The target is a bacterial protein containing a ryanodine receptor Ryr domain. Its binding site is largely helical, combining nonpolar residues such as leucine and isoleucine with several charged and aromatic ones.

Target sequence: MGVEKILDGLIDELASIEHERWAHWQRYMHDKAARQSDGSLLIPSNLVAKWERQIDTPFNELSDKEKESDREQVEKYLPIIKRALGRL

The starting design is a 90-residue minibinder: MSKAIEELKKAFEKAIEAMDKYAKEAAKKADSPAKLILALLGRELFKRLYEKVLKKVKSEKEARKAIKQLKEDAKDLKEWFERLEKRKFR

The predicted pose of the binder on its target:
């Protein structure tokens, strides 16, 4: 059959986008944190407070810049969806 | 002939209704964008596949074969959704 085969074929592409998103935010956080001599990372209190506020902020209350960043990440999925729909 | 084609149409409508329910349930439980996309896309691909089958089927023999295949595919896709719900993404 075709549907499950199409879906299974998309798993790695979708997982790659999720990995890239996760890695992007990990790199950003690691670059902002203070690297310690033992290799650990210390997150300054001002960044802790900032990121906790952002975690607690609903999408519709985010700034336009923050919303657009999220939209740009979602848009990476659209070509994959369009290609899958075009296969059948 | 036309009776078997009408039976295929009814089986399709029933299967789509069931797939919509299963996809919505999987989408609600999705803990990643990939799971959400796969759940909704699976239902849409199934729908489009069998819309094309309905347009091509001309005979009683073809309709009966399509009904059997549709029921098997719907069962397989339901089980695929169940496995998707258990899958872990990063």

All structures and effects on binding described here come from computation, not experiment. Each trial mutates the parent, the best binder so far.

## Trial 1

Q: Binder Gln69 has no steady target contact, and Arg87 rests on target Ile11. Do Gln69Glu and Arg87Phe strengthen or weaken the complex?

A: Neither, by prediction. Glu69 stays uninvolved, and Phe87 meets the same isoleucine, apparently no more usefully than arginine does.

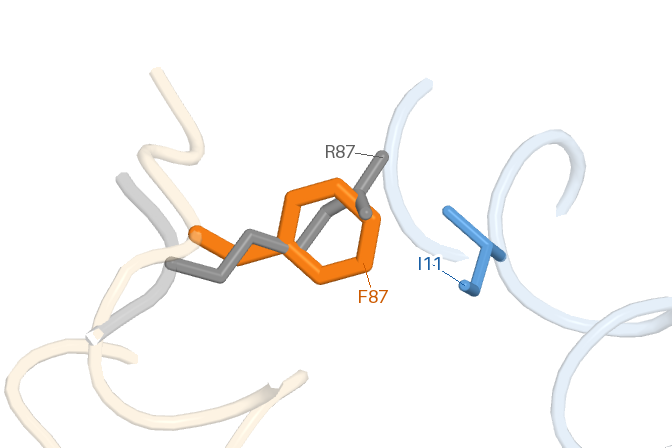
Arg87Phe beside target Ile11, with the old side chain gray, the new one orange and target residues blue. Only one of the repeated predictions is pictured each time, with dashes for its possible hydrogen bonds; the description keeps to bonds found in a majority of the models.

## Trial 2

Q: Binder Ala34 packs against target Leu14 and Glu18, and its backbone hydrogen-bonds to Glu18. How does Ala34Pro compare with the parent?

A: It probably outperforms it, and becomes the new parent. Proline keeps both packing contacts but cannot donate the hydrogen bond. Elsewhere, binder Ser32 loses its bond to Glu18, and Arg90 gains one to target His19. The rigid ring may steady the start of the binder's second helix.

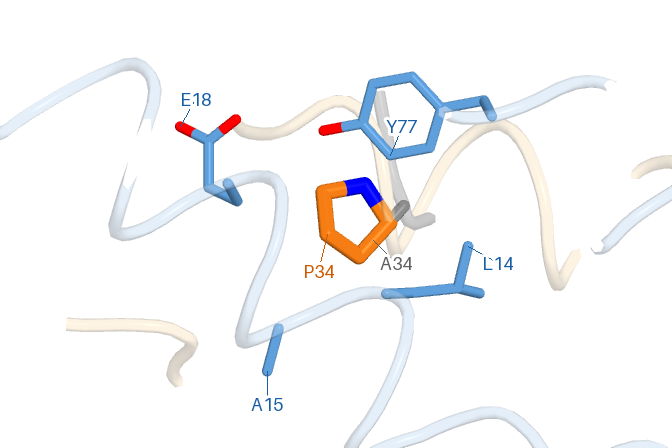
Ala34Pro with target Leu14, Ala15, Glu18 and Tyr77.

## Trial 3

Q: Binder Asp73 lies against target Met1. Is complex formation favoured or disfavoured by Asp73Glu?

A: Neither; predicted formation is about the same. The longer glutamate touches target Val3 and hydrogen-bonds to its backbone, but also approaches target Glu4, whose like charge may cancel the gain.

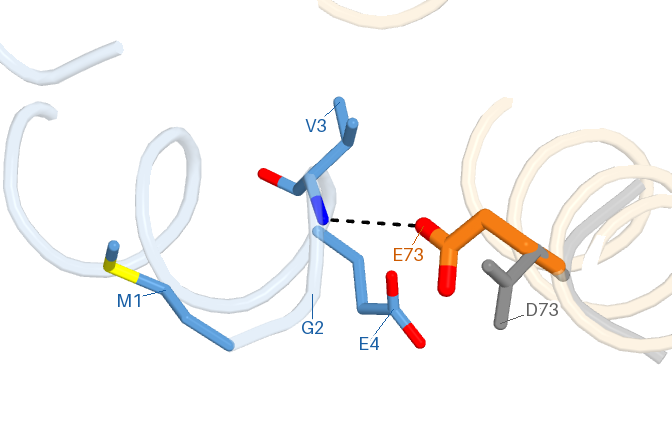
Asp73Glu with target Met1, Gly2, Val3 and Glu4.

## Trial 4

Q: Binder Pro33 touches target Glu18 and Tyr77, while Leu38 touches target Leu7 and Leu14. Do Pro33Asn and Leu38Ile make the association less stable?

A: Yes, far less stable in the model. Asn33 keeps only Tyr77, while Ile38 keeps both partners and adds target Ile11. Isoleucine branches close to the backbone and may fit poorly here, but either mutation could be responsible.

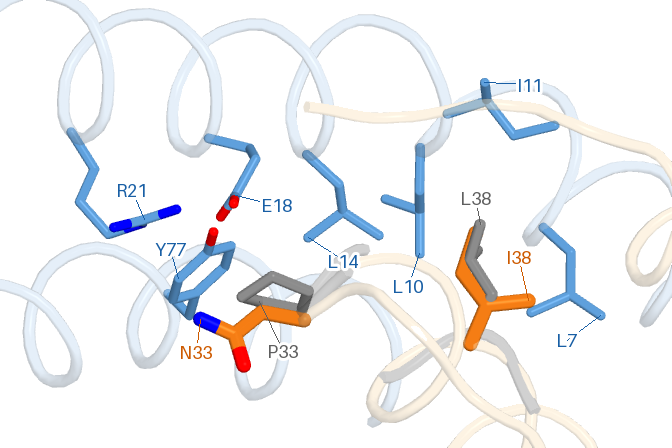
Leu38Ile and Pro33Asn with target Leu7, Ile11, Leu14, Glu18 and Tyr77.

## Trial 5

Q: Binder Pro33 touches target Glu18 and Tyr77; Trp80 packs against target Glu4 and Leu7 and hydrogen-bonds to Asp8. Do Pro33His and Trp80Phe strengthen or weaken the complex?

A: They are predicted to do neither. His33 trades Glu18 for target Arg21. Phe80 keeps the packing without the hydrogen bond, suggesting that this bond is dispensable.

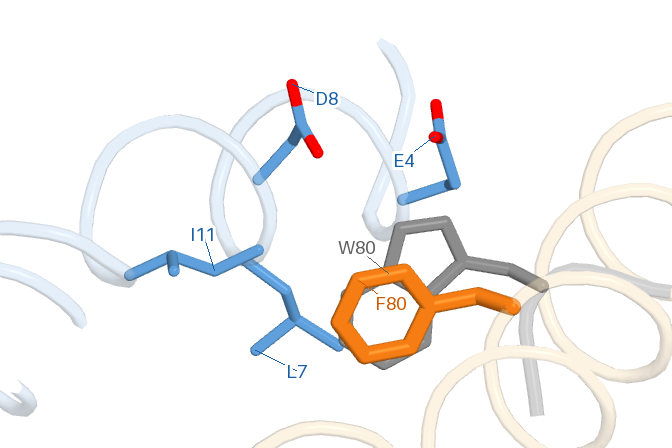
Trp80Phe with target Glu4, Leu7, Asp8 and Ile11.

## Trial 6

Q: Binder Pro34 sits against target Leu14 and Glu18, and Leu77 against target Val3. How should we rate Pro34Val with Leu77Ile?

A: The pair probably underperforms the parent. Both new residues keep the same partners, so their contacts do not explain the drop. Losing proline's rigidity is plausible, though Leu77Ile may contribute.

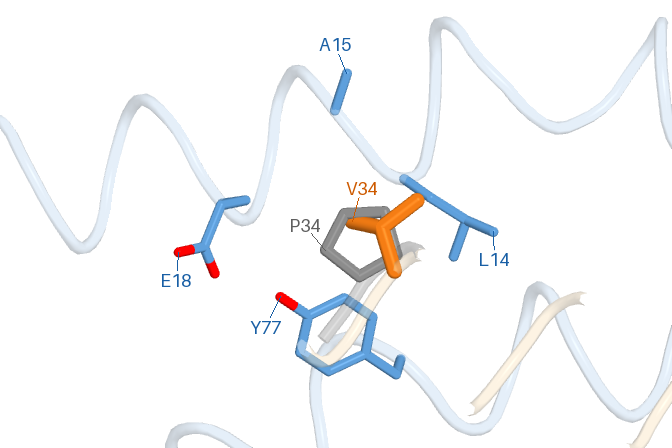
Pro34Val with target Leu14, Ala15, Glu18 and Tyr77.

## Trial 7

Q: Binder Glu13, in the first helix, makes no steady target contact. Does Glu13Lys favour or disfavour complex formation?

A: Neither, as modelled. Lysine also makes no steady contact, so the reversed charge is probably too remote to matter.

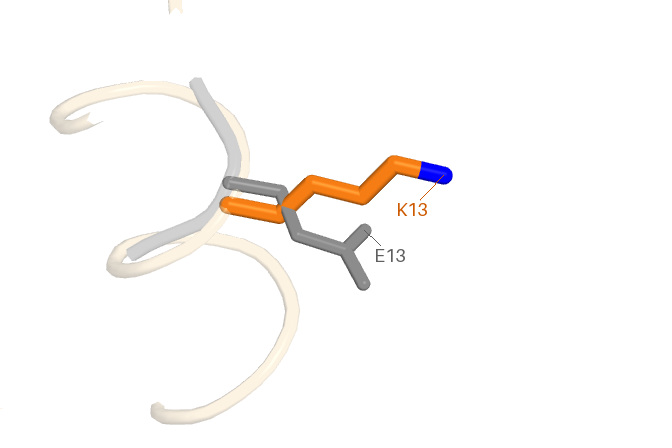
Glu13Lys, with no target residue close enough to draw.

## Trial 8

Q: Binder Ala26 has no steady target contact; Trp80 meets target Glu4, Leu7 and Asp8. Do Ala26Val and Trp80Phe make the association less stable?

A: No, it is predicted to become more stable, and this design becomes the parent. Phe80 gives up the Asp8 hydrogen bond but covers target Glu4, Leu7 and Ile11, and binder Phe46 reaches target Val3. Val26 stays off the target and might alter the binder's internal packing. Trp80Phe brought no gain alongside Pro33His, so neither mutation can take sole credit.

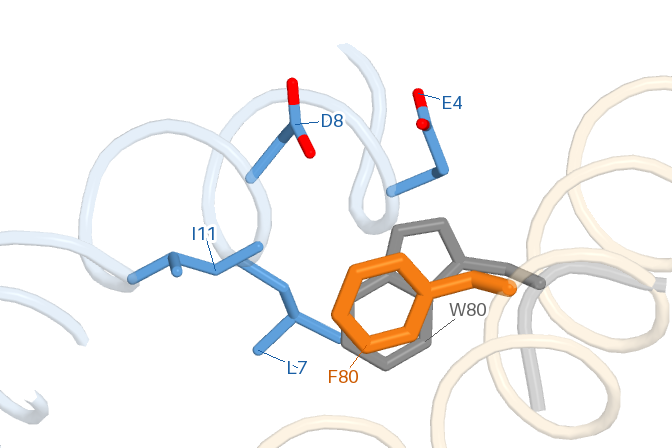
Trp80Phe with target Glu4, Leu7, Asp8 and Ile11.

## Trial 9

Q: Binder Ile37 packs against target Leu14, Tyr77 and Ile81, and Arg83 forms a salt bridge with target Glu4. Do Ile37Ala and Arg83Gln strengthen or weaken the complex?

A: They weaken it greatly, by prediction. Neither replacement holds a steady target contact. Alanine is probably too short for the nonpolar patch, and neutral glutamine cannot form a salt bridge; the two costs cannot be separated.

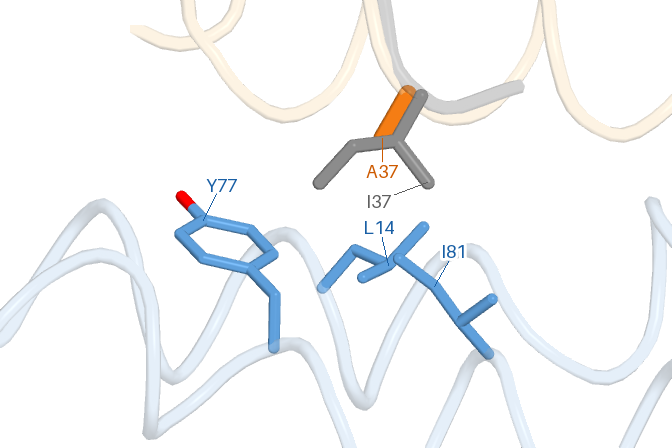
Ile37Ala with target Leu14, Tyr77 and Ile81.

## Trial 10

Q: Binder Ala18 has no steady target contact, and Asp73 now just grazes target Gly2. How do Ala18Glu and Asp73Glu compare with the parent?

A: They probably match it. The binder's new Glu18 stays uninvolved. Glu73 again hydrogen-bonds to the backbone of target Val3, a bond that seems to add little, perhaps because water serves as well.

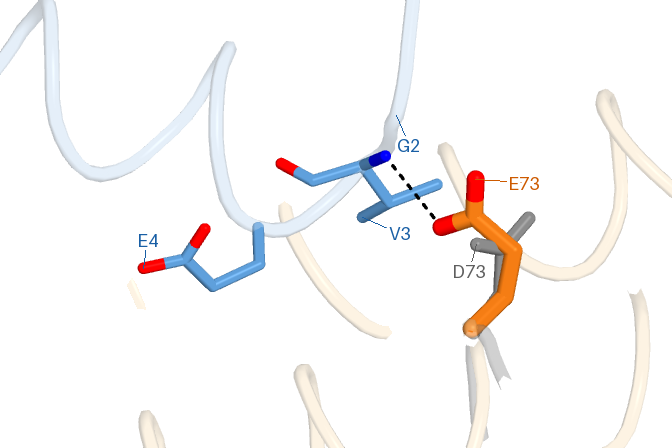
Asp73Glu with target Gly2, Val3 and Glu4.

## Trial 11

Q: Binder Ile37 covers target Leu14, Tyr77 and Ile81, while Leu45 covers target Val3, Ile6, Leu85 and Leu88. Is complex formation favoured or disfavoured by Ile37Asp with Leu45Ile?

A: Strongly disfavoured, according to the model. No reliable binding arrangement emerges, so new contacts cannot be described. Burying aspartate's charge in a nonpolar patch is a likely cost, though reshaping residue 45 may also matter.

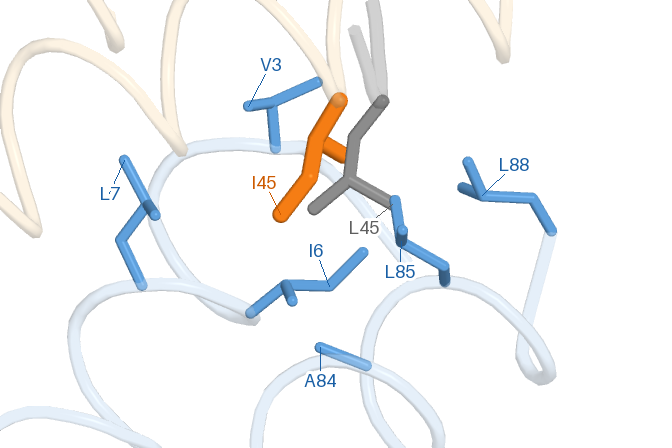
Leu45Ile with target Val3, Ile6, Leu7, Ala84, Leu85 and Leu88.

## Trial 12

Q: Binder Pro33 rests on target Tyr77. Does Pro33Met make the association less stable?

A: No, computed stability is about the same. Methionine rests on the same tyrosine, suggesting that this contact does not require proline.

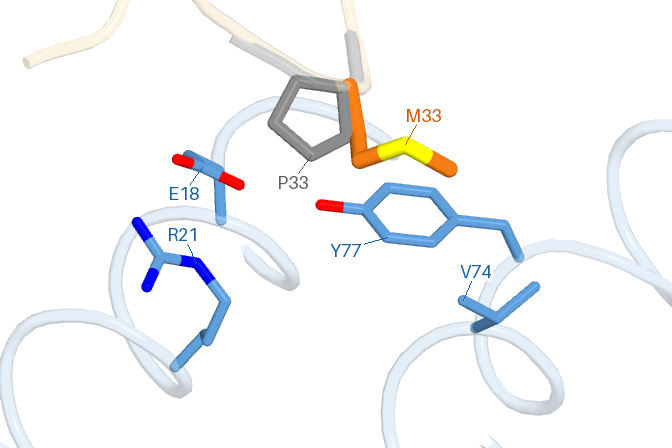
Pro33Met with target Glu18, Arg21, Val74 and Tyr77.

## Trial 13

Q: Binder Ala11 has no steady target contact, and Pro33 touches target Tyr77. Do Ala11Leu and Pro33Met strengthen or weaken the complex?

A: Neither is the prediction. Met33 keeps the tyrosine contact, and Leu11 finds no target partner. Since Pro33Met alone was neutral, Ala11Leu appears to add nothing.

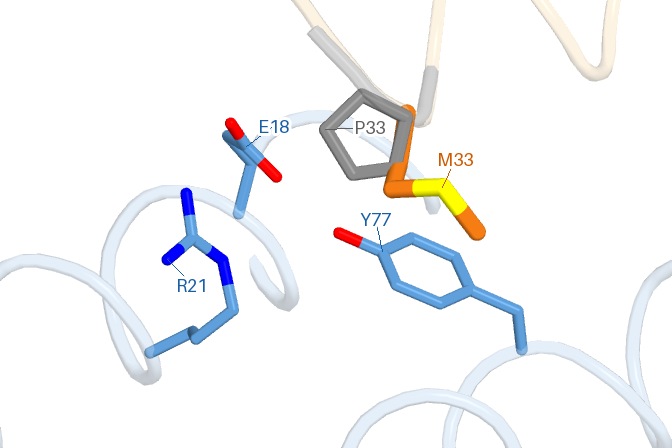
Pro33Met with target Glu18, Arg21 and Tyr77.

## Trial 14

Q: Binder Arg87, in a loop, leans on target Ile11. How does Arg87Met measure up to the parent?

A: It probably matches it. Methionine keeps that contact, while binder Arg83 gains a salt bridge with target Asp8. Arginine, phenylalanine and methionine all offer nonpolar surface, which may be all Ile11 needs.

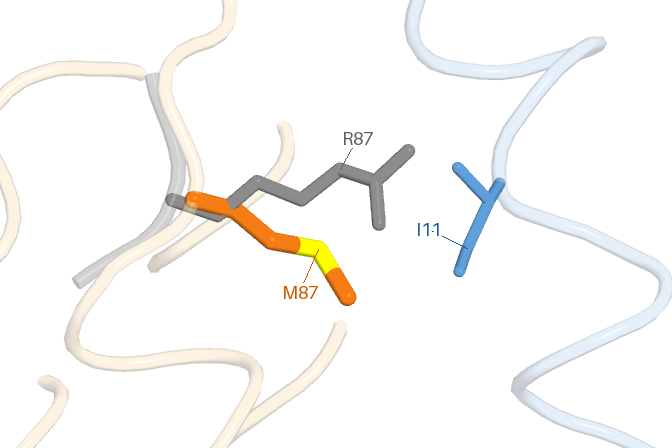
Arg87Met beside target Ile11.

## Trial 15

Q: Binder Leu41 packs against target Leu7, Ala84 and Leu85, and Leu49 against target Leu88. Do Leu41Trp and Leu49Lys favour or disfavour complex formation?

A: They are expected to disfavour it. Trp41 touches target Ile81 and Leu85, and Lys49 hydrogen-bonds to the backbone of target Met1. Leu88 loses its contact with residue 49, its packing with binder Arg48 and its hydrogen bond with Lys52. Tryptophan's bulk, the lost leucine at 49, or both may be responsible.

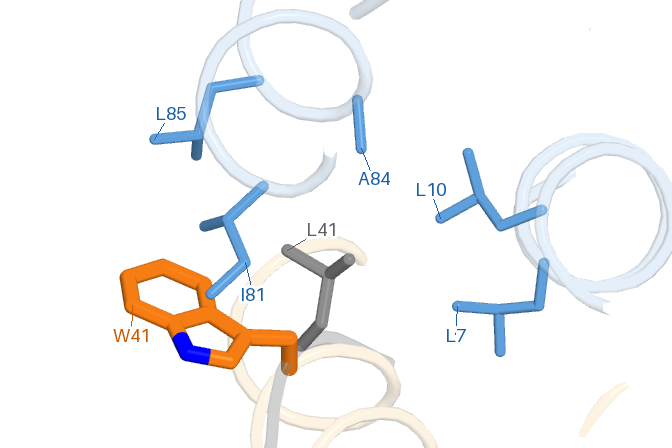
Leu41Trp with target Leu7, Leu10, Ile81, Ala84 and Leu85.

## Trial 16

Q: Binder Leu41 meets target Leu7, Ala84 and Leu85, while Gly42 only brushes target Val3 and Leu7. Do Leu41Phe and Gly42Ala make the association less stable?

A: Yes, predicted stability falls sharply. Phe41 trades Leu85 for target Leu10, and Ala42 presses on Leu7. Binder Leu38, Leu45 and Phe46 lose target Leu7, Leu85 and Val3, respectively, though the two leucines find other partners. Added bulk at either position may disturb a close fit.

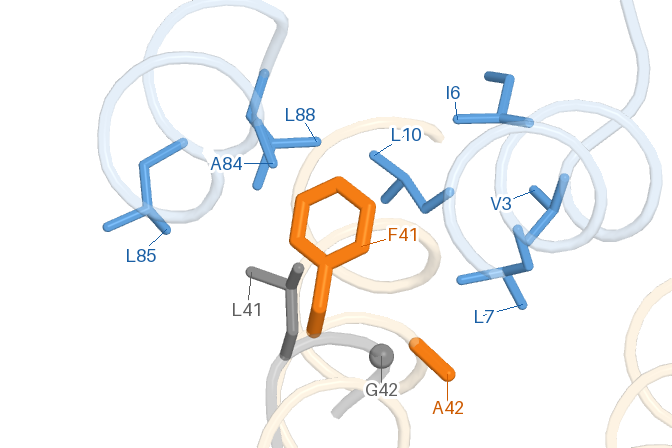
Leu41Phe and Gly42Ala with target Val3, Leu7, Leu10, Ala84 and Leu85.

## What the target wants

The best design comes from trial 8. It carries Ala26Val, Ala34Pro and Trp80Phe, has a confidently modelled interface, and is predicted to bind better than the start.

Final sequence: MSKAIEELKKAFEKAIEAMDKYAKEVAKKADSPPKLILALLGRELFKRLYEKVLKKVKSEKEARKAIKQLKEDAKDLKEFFERLEKRKFR

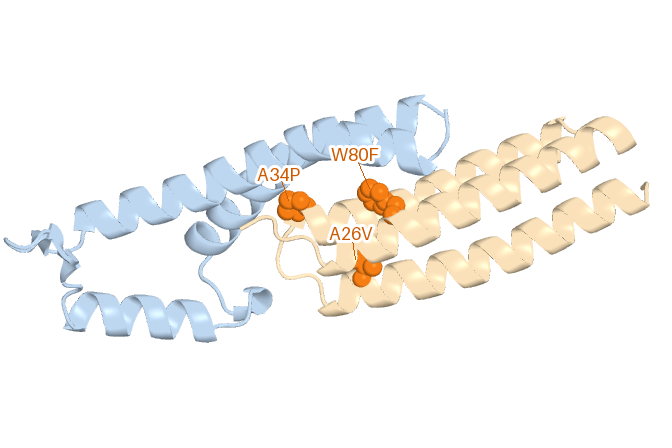
The final complex, with the target pale blue, the binder pale orange and side chains that differ from the start as orange spheres.

The predictions favour a closely fitted nonpolar face on the binder's second helix. Pro34, the only gain seen from a single mutation, lies against target Leu14, Glu18 and Tyr77. Ile37 covers target Leu14, Tyr77 and Ile81, and leucines at binder positions 38, 41, 45 and 49 extend the face across target Leu7, Ala84, Leu85 and Leu88. On the third helix, they favour Phe80 against target Leu7 and Ile11, in combination with Val26, and retaining positively charged Arg83 beside target Glu4.

Binder positions 33, 73 and 87 tolerate some variety, and the mutations tried at 11, 13, 18 and 69 show no predicted benefit. The predictions argue against a small or charged residue at 37, added bulk at 41 and 42, lysine at 49, and replacing Pro34 with valine or the interface leucines with isoleucine. Each of those warnings comes from paired mutations, so the individual costs remain uncertain.